# Nanobody substitutions against a Hydrogenobaculum cytoplasmic protein

A lysine stands out on this site: it projects from a helix otherwise rich in acidic and hydrophobic residues, and four nanobody side chains gather around it. The target is a cytoplasmic protein from an unclassified Hydrogenobaculum, possibly just one domain of it. All structures and binding outcomes here are computed, with no measured affinities behind them.

Target sequence: MDKKRIENIIFKVSEMLSDPSLDMEVCEEGANPPCVKVTYTTENGSKHQKTIDIMEELSDKSDDEIAKFIVFQTEQFMEEIDSVEYSGE

Starting nanobody (VHH): QVQLVESGGGLVQAGGSLRLSCAASGFTSDNYQMYWYRQAPGKEREWVAAINVGRGPPRYADSVKGRFTISRDNAKNTVYLQMNSLKPEDTAVYYCNVFVPLNPNSFTDYWGQGTQVTVSA

Predicted structure:
Amino acid sequence: MDKKRIENIIFKVSEMLSDPSLDMEVCEEGANPPCVKVTYTTENGSKHQKTIDIMEELSDKSDDEIAKFIVFQTEQFMEEIDSVEYSGE
Amino acid sequence: QVQLVESGGGLVQAGGSLRLSCAASGFTSDNYQMYWYRQAPGKEREWVAAINVGRGPPRYADSVKGRFTISRDNAKNTVYLQMNSLKPEDTAVYYCNVFVPLNPNSFTDYWGQGTQVTVSA
């Protein structure tokens, strides 16, 4: 999967997750598998990062399907972070 | 066997309203996301709205924000799209879509057959 395709997928994700607390970018050149880095900034200013791998098994899916997969993973990540920050202290 | 059945489409004048329904049956997962997409003649299919079974707010494409509302009736396994202030540009076949994650690296995607919405000037 080339970088241009991943950038198109990230664009679709940004349309579905229009959230100012989120930043997404393509992983560095040579990443294997290809991946997306998600940065989530919580209300207290803490930054949390997750790498979402786009495994080869997904390469024959449409860009919309892969985008929905990334949306799902990102929402799970945000919920996990929110649960820890608000249940601590 | 999974089935998605859209209904509620039709012909309406600009400024009018329609409510689409998507009845889902035949799958047992509680962990899925419901989407509405639309496709006008000669154009690519585009995302319209999304609602999660779990938590998080509904999400909308910029072109429909403030006019369309997605909602869910869990008892009926049905998702609705309330479309207000309709414009001729909203004319399209509207598709219901269910996204079901299976495991960390796989998912299944289901589509309905679509319902036509036509908005006359």
């Amino acid at each position: 999967m080339d970088k241009k395709r991943i950038e198109n997928i990230i664009f679709k994700v940004s349309e579905m997750l229009s959230d100012p607390s989120l930043d997404m970018e393509v992983c560095e050149e040579g990443a294997n598998p290809p991946c997306v880095k998600v940065t989530y900034t919580t209300e207290n200013g803490s930054k949390h990062q997750k790498t979402i791998d786009i495994m080869e098994e997904l390469s024959d899916k449409s860009d919309d399907e892969i985008a929905k997969f990334i949306v799902f993973q990102t929402e799970q990540f945000m919920e996990e972070i929110d649960s820890v920050e608000y249940s601590g202290e | 066997q999974v089935q998605l059945v859209e209904s509620g489409g039709g012909l309406v004048q600009a400024g009018g309203s329609l409510r689409l329904s998507c009845a889902a049956s035949g799958f047992t997962s509680d962990n899925y996301q419901m989407y509405w997409y639309r496709q006008a003649p000669g154009k690519e299919r585009e995302w319209v709205a999304a609602i999660n079974v779990g938590r998080g707010p509904p999400r909308y494409a910029d072109s429909v924000k403030g006019r369309f509302t997605i909602s869910r009736d869990n008892a009926k396994n049905t998702v609705y799209l309330q479309m207000n202030s309709l414009k001729p540009e909203d004319t399209a076949v509207y598709y219901c879509n269910v996204f079901v994650p299976l495991n960390p690296n796989s998912f299944t995607d289901y589509w309905g057959q679509g319902t036509q919405v036509t908005v006359s000037a």

Numbering runs sequentially along each chain and follows no antibody scheme. The lysine is target K68, met by binder Y35, N97, F99 and D109. Every substitution is in the binder, and each mutant is built on and compared with the reference, the best design up to that point.

## 1. Y35->S and F107->M

Y35->S with F107->M, within the nanobody's binding region, is predicted to disfavor binding. In the reference, CDR1's Y35 lies against target K68, and CDR3's F107 nestles among target L58, K61, E65 and F69. The mutant cannot be placed reliably, so its contacts are unknown. Losing two rings plausibly costs buried surface, though either could be responsible.

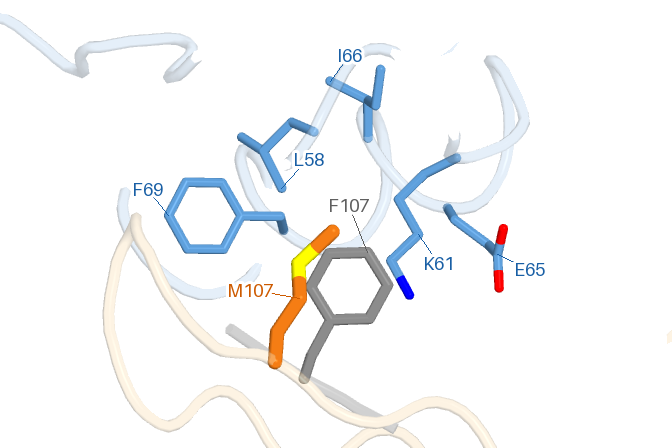
F107->M beside target L58, K61, E65 and F69, with the old side chain gray, the new one orange and target residues blue. In every panel, a dashed line is a polar contact in that particular model; the text goes by what most predictions agree on, which may be fewer bonds.

## 2. Y35->Q and D109->N

For Y35->Q with D109->N, the predicted direction of binding is sharply downward. D109, in CDR3, forms a salt bridge with target K68 despite sitting near the like-charged target E65. Asparagine keeps the shape without the charge, while glutamine removes the ring from the same lysine. No trustworthy pose emerges, so weaker support for K68 is only an inference.

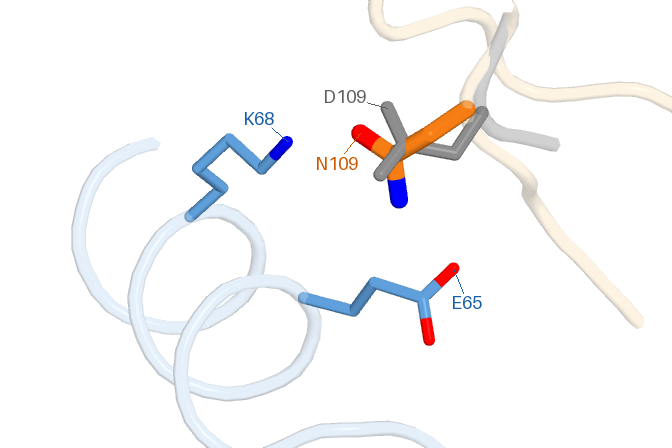
D109->N near target E65 and K68, overlaid on the earlier design's pose.

## 3. Y35->R and N52->H

Owing to Y35->R and N52->H, the modelled complex weakens greatly. Y35 rests on target K68, while CDR2's N52 only grazes target E75. The mutant's placement is too uncertain to show new contacts. Arginine next to a lysine could be repulsive, but the bulkier histidine may also contribute.

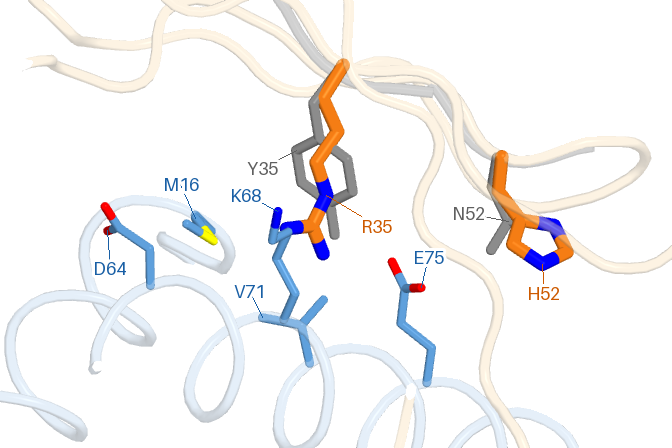
Y35->R and N52->H overlaid on the earlier design's pose, with target M16, D64, K68 and E75.

## 4. R55->S and F99->D

The predicted outcome of R55->S with F99->D is a large loss of binding. R55 in CDR2 pairs with target D82, and F99 in CDR3 covers target K68, F69 and F72. Again there is no dependable pose. Serine cannot make the salt bridge, and aspartate probably suits an aromatic patch poorly.

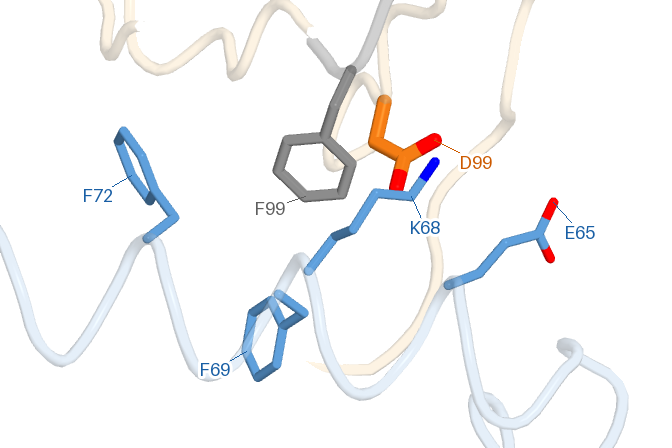
F99->D with target E65, K68, F69 and F72.

## 5. Q33->H and D109->R

Q33->H together with D109->R is predicted to strongly disfavor binding. CDR1's Q33 hydrogen-bonds to target E75, and D109 pairs with target K68. Arginine might suit nearby target E65, but it would also face the lysine with a like charge. With two substitutions and no reliable pose, that explanation remains tentative.

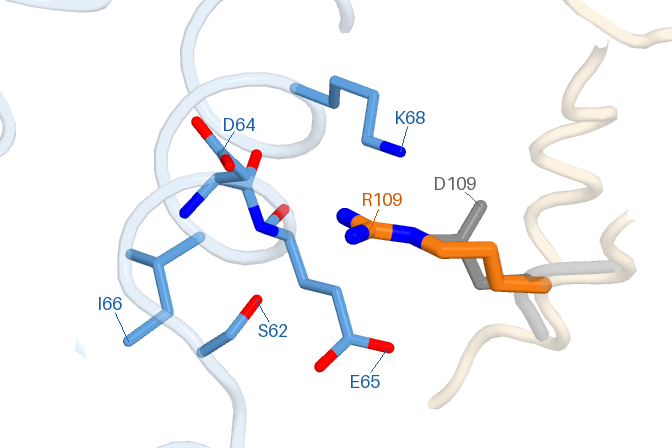
D109->R overlaid on the earlier design's pose, near target D64, E65 and K68.

## 6. Q33->M and P57->R

With Q33->M and P57->R, predicted binding moves upward. Position 33 trades its hydrogen bond to target E75 for methionine contact with target F72. In CDR2, P57 has no lasting contact, whereas R57 forms a salt bridge with target D82.

Elsewhere, framework Y37 gains a hydrogen bond to target D64, binder P104 loses its backbone bond to target Q73, and binder R55 now lies against target E79. Both new side chains suit their partners chemically, so the credit cannot be divided. This mutant becomes the reference.

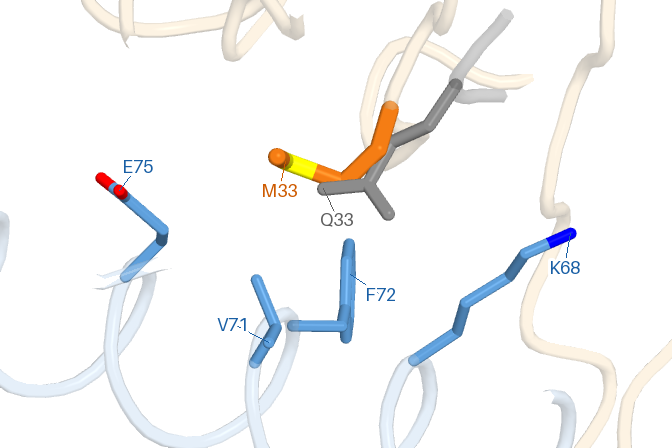
Q33->M with target K68, V71, F72 and E75.

## 7. R55->N and N105->Q

After R55->N and N105->Q, the modelled complex holds about as well as before. N55 hydrogen-bonds to target E79, which the arginine leaned against, and Q105 in CDR3 keeps the contact with target M55. Binder Y37 loses its bond to target D64. A charge at binder position 55 seems dispensable, perhaps because R57 now serves target D82. The reference is unchanged.

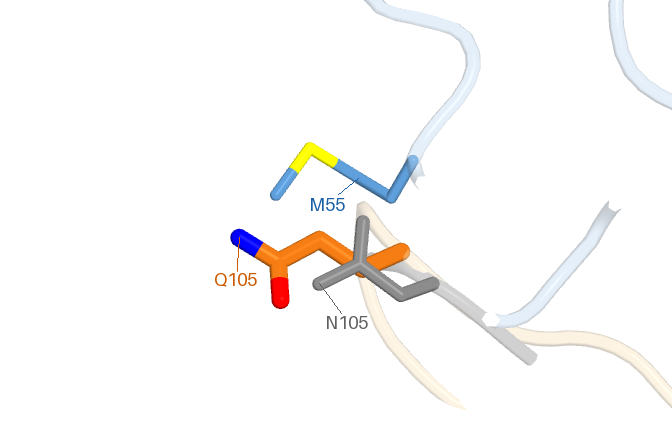
N105->Q beside target M55.

## 8. N52->R and N105->G

The outcome of N52->R with N105->G is no real change in predicted binding. Where N52 only brushes target E75, R52 contacts target Q76 and forms a salt bridge with target E79. G105 gives up target M55 and merely skims target L58 and F69. A gain and a loss may cancel, or both may be small.

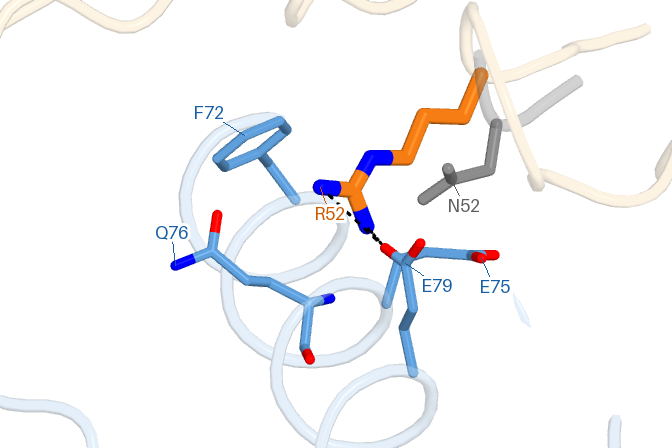
N52->R among target F72, E75, Q76 and E79.

## 9. N31->D and Y32->D

N31->D with Y32->D, both in CDR1, has a neutral influence on predicted binding. D31 rests on target F72 as the asparagine does, and position 32 stays clear of the target either way. Two extra negative charges seem tolerated here, probably because this is the edge of the interface.

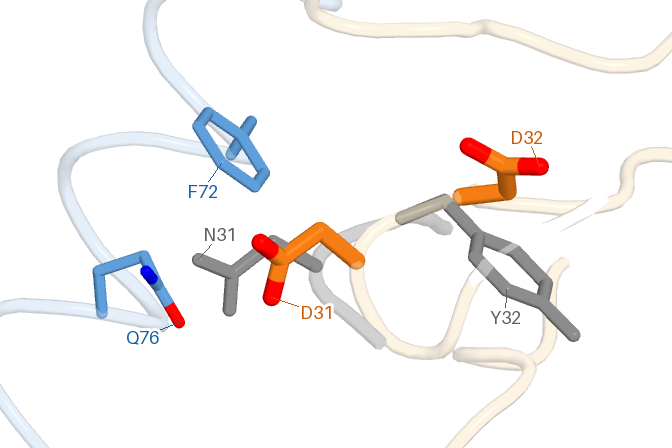
N31->D and Y32->D near target F72 and Q76.

## 10. N31->T and G54->N

For N31->T with G54->N, predicted binding moves neither up nor down to any real degree. Threonine preserves the contact with target F72, and CDR2 position 54 finds no regular partner before or after. Binder M33 additionally reaches target V71, without evident benefit.

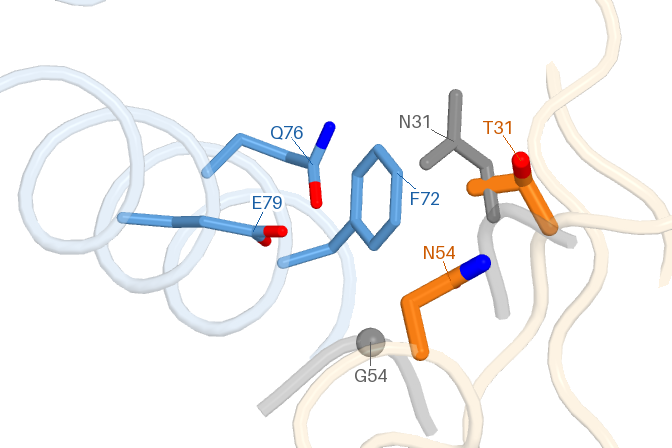
N31->T and G54->N with target F72, Q76 and E79.

## 11. N97->D and N105->T

With N97->D and N105->T, the complex is expected to stay about as strong. In CDR3, the hydrogen bond from position 97 to target K68 becomes a salt bridge. T105 touches target E57 as well as M55, while binder Y37 loses its bond to target D64. The lysine already pairs with binder D109, which may limit the value of a second acid.

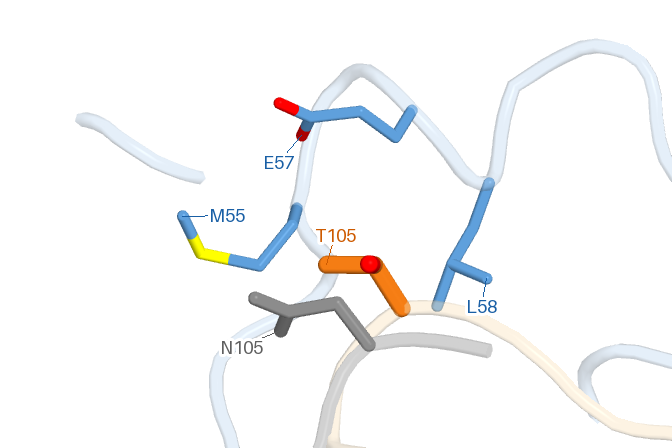
N105->T beside target M55, E57 and L58.

## 12. G54->R and F107->N

The computed outcome of G54->R with F107->N is essentially unchanged binding. R54 makes a glancing contact with target E79, where glycine makes none. N107 retains only faint contact with target L58, K61 and F69, and binder N105 leaves target M55. The contacts do not explain why losing so much packing costs so little. The reference keeps F107.

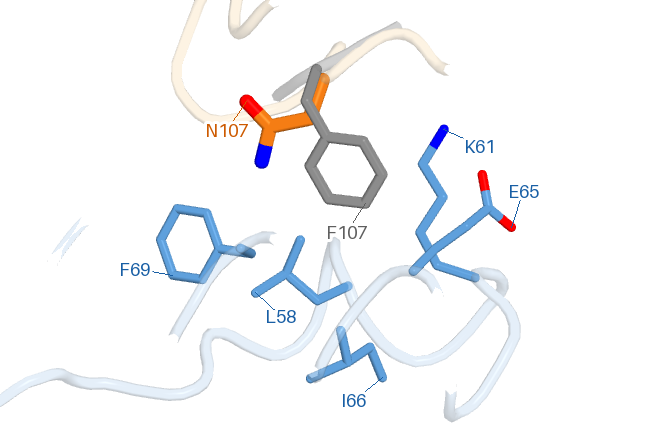
F107->N with target L58, K61, E65 and F69.

## 13. Y35->Q and N105->M

Y35->Q combined with N105->M is predicted to disfavor binding. Q35 only brushes target M16 and K68, in place of the ring's firm contact with the lysine. M105 lies along target M55 and E57. Binder N52 gains a hydrogen bond to target E75, but binder M33 loses target F72. Since position 105 has tolerated other residues, the missing tyrosine is the likelier cause.

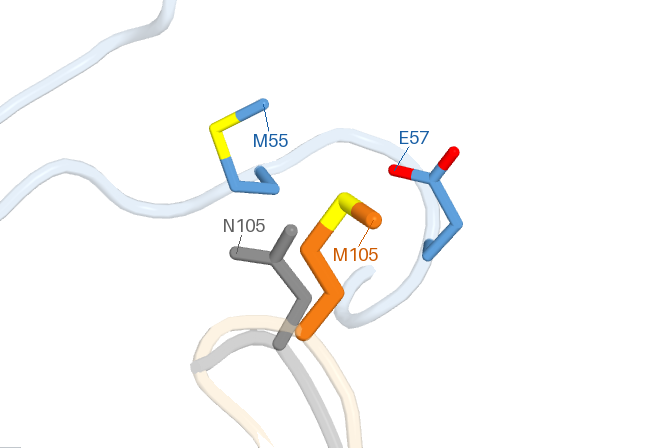
N105->M beside target M55 and E57.

## 14. N31->Y and Y32->L

For N31->Y with Y32->L, the predicted trend is flat. Y31 loses the contact with target F72, and L32, like the tyrosine before it, has no consistent partner. Binder N52 picks up a hydrogen bond to target E75. The contact at position 31 looks optional.

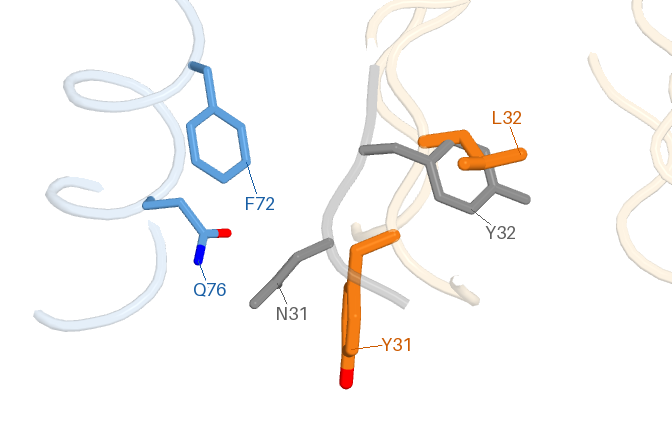
N31->Y and Y32->L near target F72 and Q76.

## 15. G54->F and F99->W

Following G54->F and F99->W, the modelled complex remains much as it was. Tryptophan covers the same target K68, F69 and F72 as phenylalanine, and F54 stays off the target as glycine does. The patch appears to accept a larger ring without rewarding it.

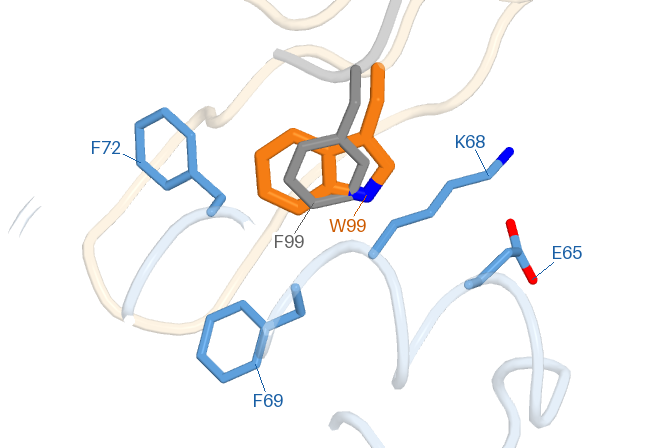
F99->W against target E65, K68, F69 and F72.

## 16. Y35->S and F99->Q

The outcome of Y35->S with F99->Q is a predicted loss of binding. S35 hardly reaches target K68. Q99 still lies against target K68 and F69 and hydrogen-bonds to the backbone of target E65 and F69, but it no longer covers target F72.

Binder N52 moves onto target F72, binder R59 bonds to target L17's backbone, and binder F107's backbone bonds to target K61. Meanwhile, framework Y37 and W47 lose target D64 and E15, respectively. The added hydrogen bonds apparently cannot make up for two missing rings.

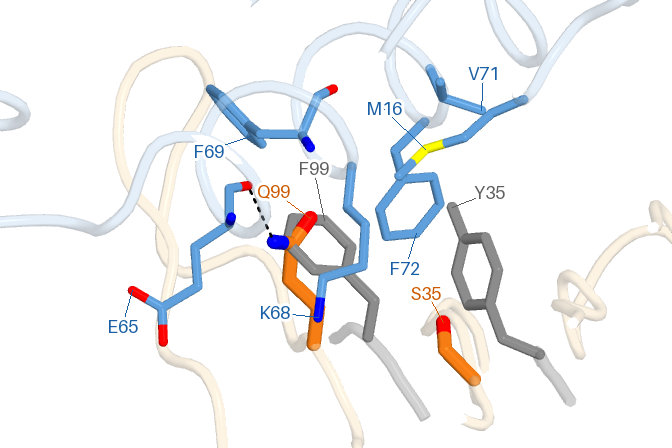
F99->Q and Y35->S with target M16, K68, F69 and F72.

## 17. R55->L and N105->R

R55->L with N105->R is predicted to favor binding. L55 lies against target E75 as well as E79, presumably along their nonpolar stems. R105 keeps target M55 and adds both packing and a salt bridge with target E57. Threonine and methionine also reach that glutamate but cannot pair with its charge, which may matter.

Binder N52 gains a hydrogen bond to target E75, R57 a salt bridge with target E79, and R59 a bond to target L17's backbone, while binder F99 slips off target F72. Neither substitution is tested alone, and both are carried forward.

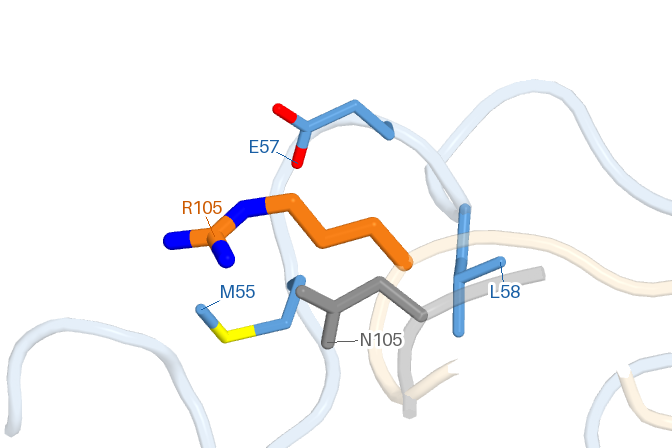
N105->R with target M55, E57 and L58.

## The final design

Mutant 17 is the best overall, carrying Q33->M, R55->L, P57->R and N105->R. Its predicted binding is far better than the starting nanobody's, though confidence in the modelled interface is only moderate.

Final sequence: QVQLVESGGGLVQAGGSLRLSCAASGFTSDNYMMYWYRQAPGKEREWVAAINVGLGRPRYADSVKGRFTISRDNAKNTVYLQMNSLKPEDTAVYYCNVFVPLNPRSFTDYWGQGTQVTVSA

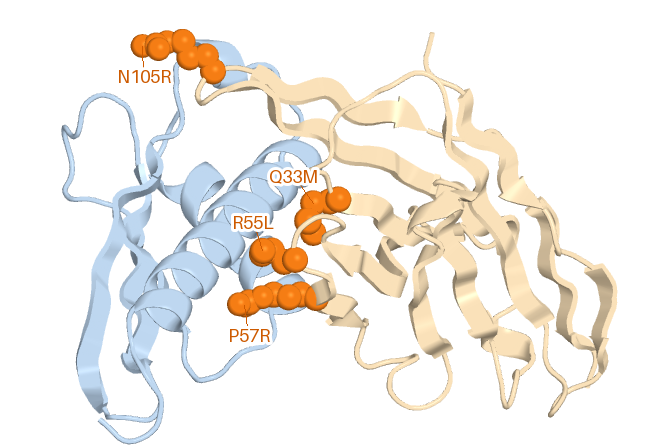
The whole final complex, with the target pale blue, the binder pale orange and side chains that differ from the start as orange spheres.

## What this target wants from a binder

The predictions favor surrounding target K68 with rings at binder positions 35 and 99, an amide or acid at 97, and aspartate at 109. Every mutant replacing Y35 or D109, or making position 99 polar, fares worse, although each carries a second substitution.

They also favor hydrophobic cover, with binder M33 and P101 on target F72 and L55 along target E75 and E79. Framework W47 covers target E15 and M16. F107 lies against target L58 and F69, though its ring appears less essential.

On the acidic flanks, the favored design uses arginines: binder R57 for target E79 and D82, R59 for target E75, and R105 for target E57. An extra salt bridge is no guarantee, as the mutants with R52 and D97 show.

The tested changes at binder positions 31, 32 and 54 offer little. Above all, the predictions argue against stripping aromatic cover from target K68, removing its acidic partner, or placing a positive charge beside it.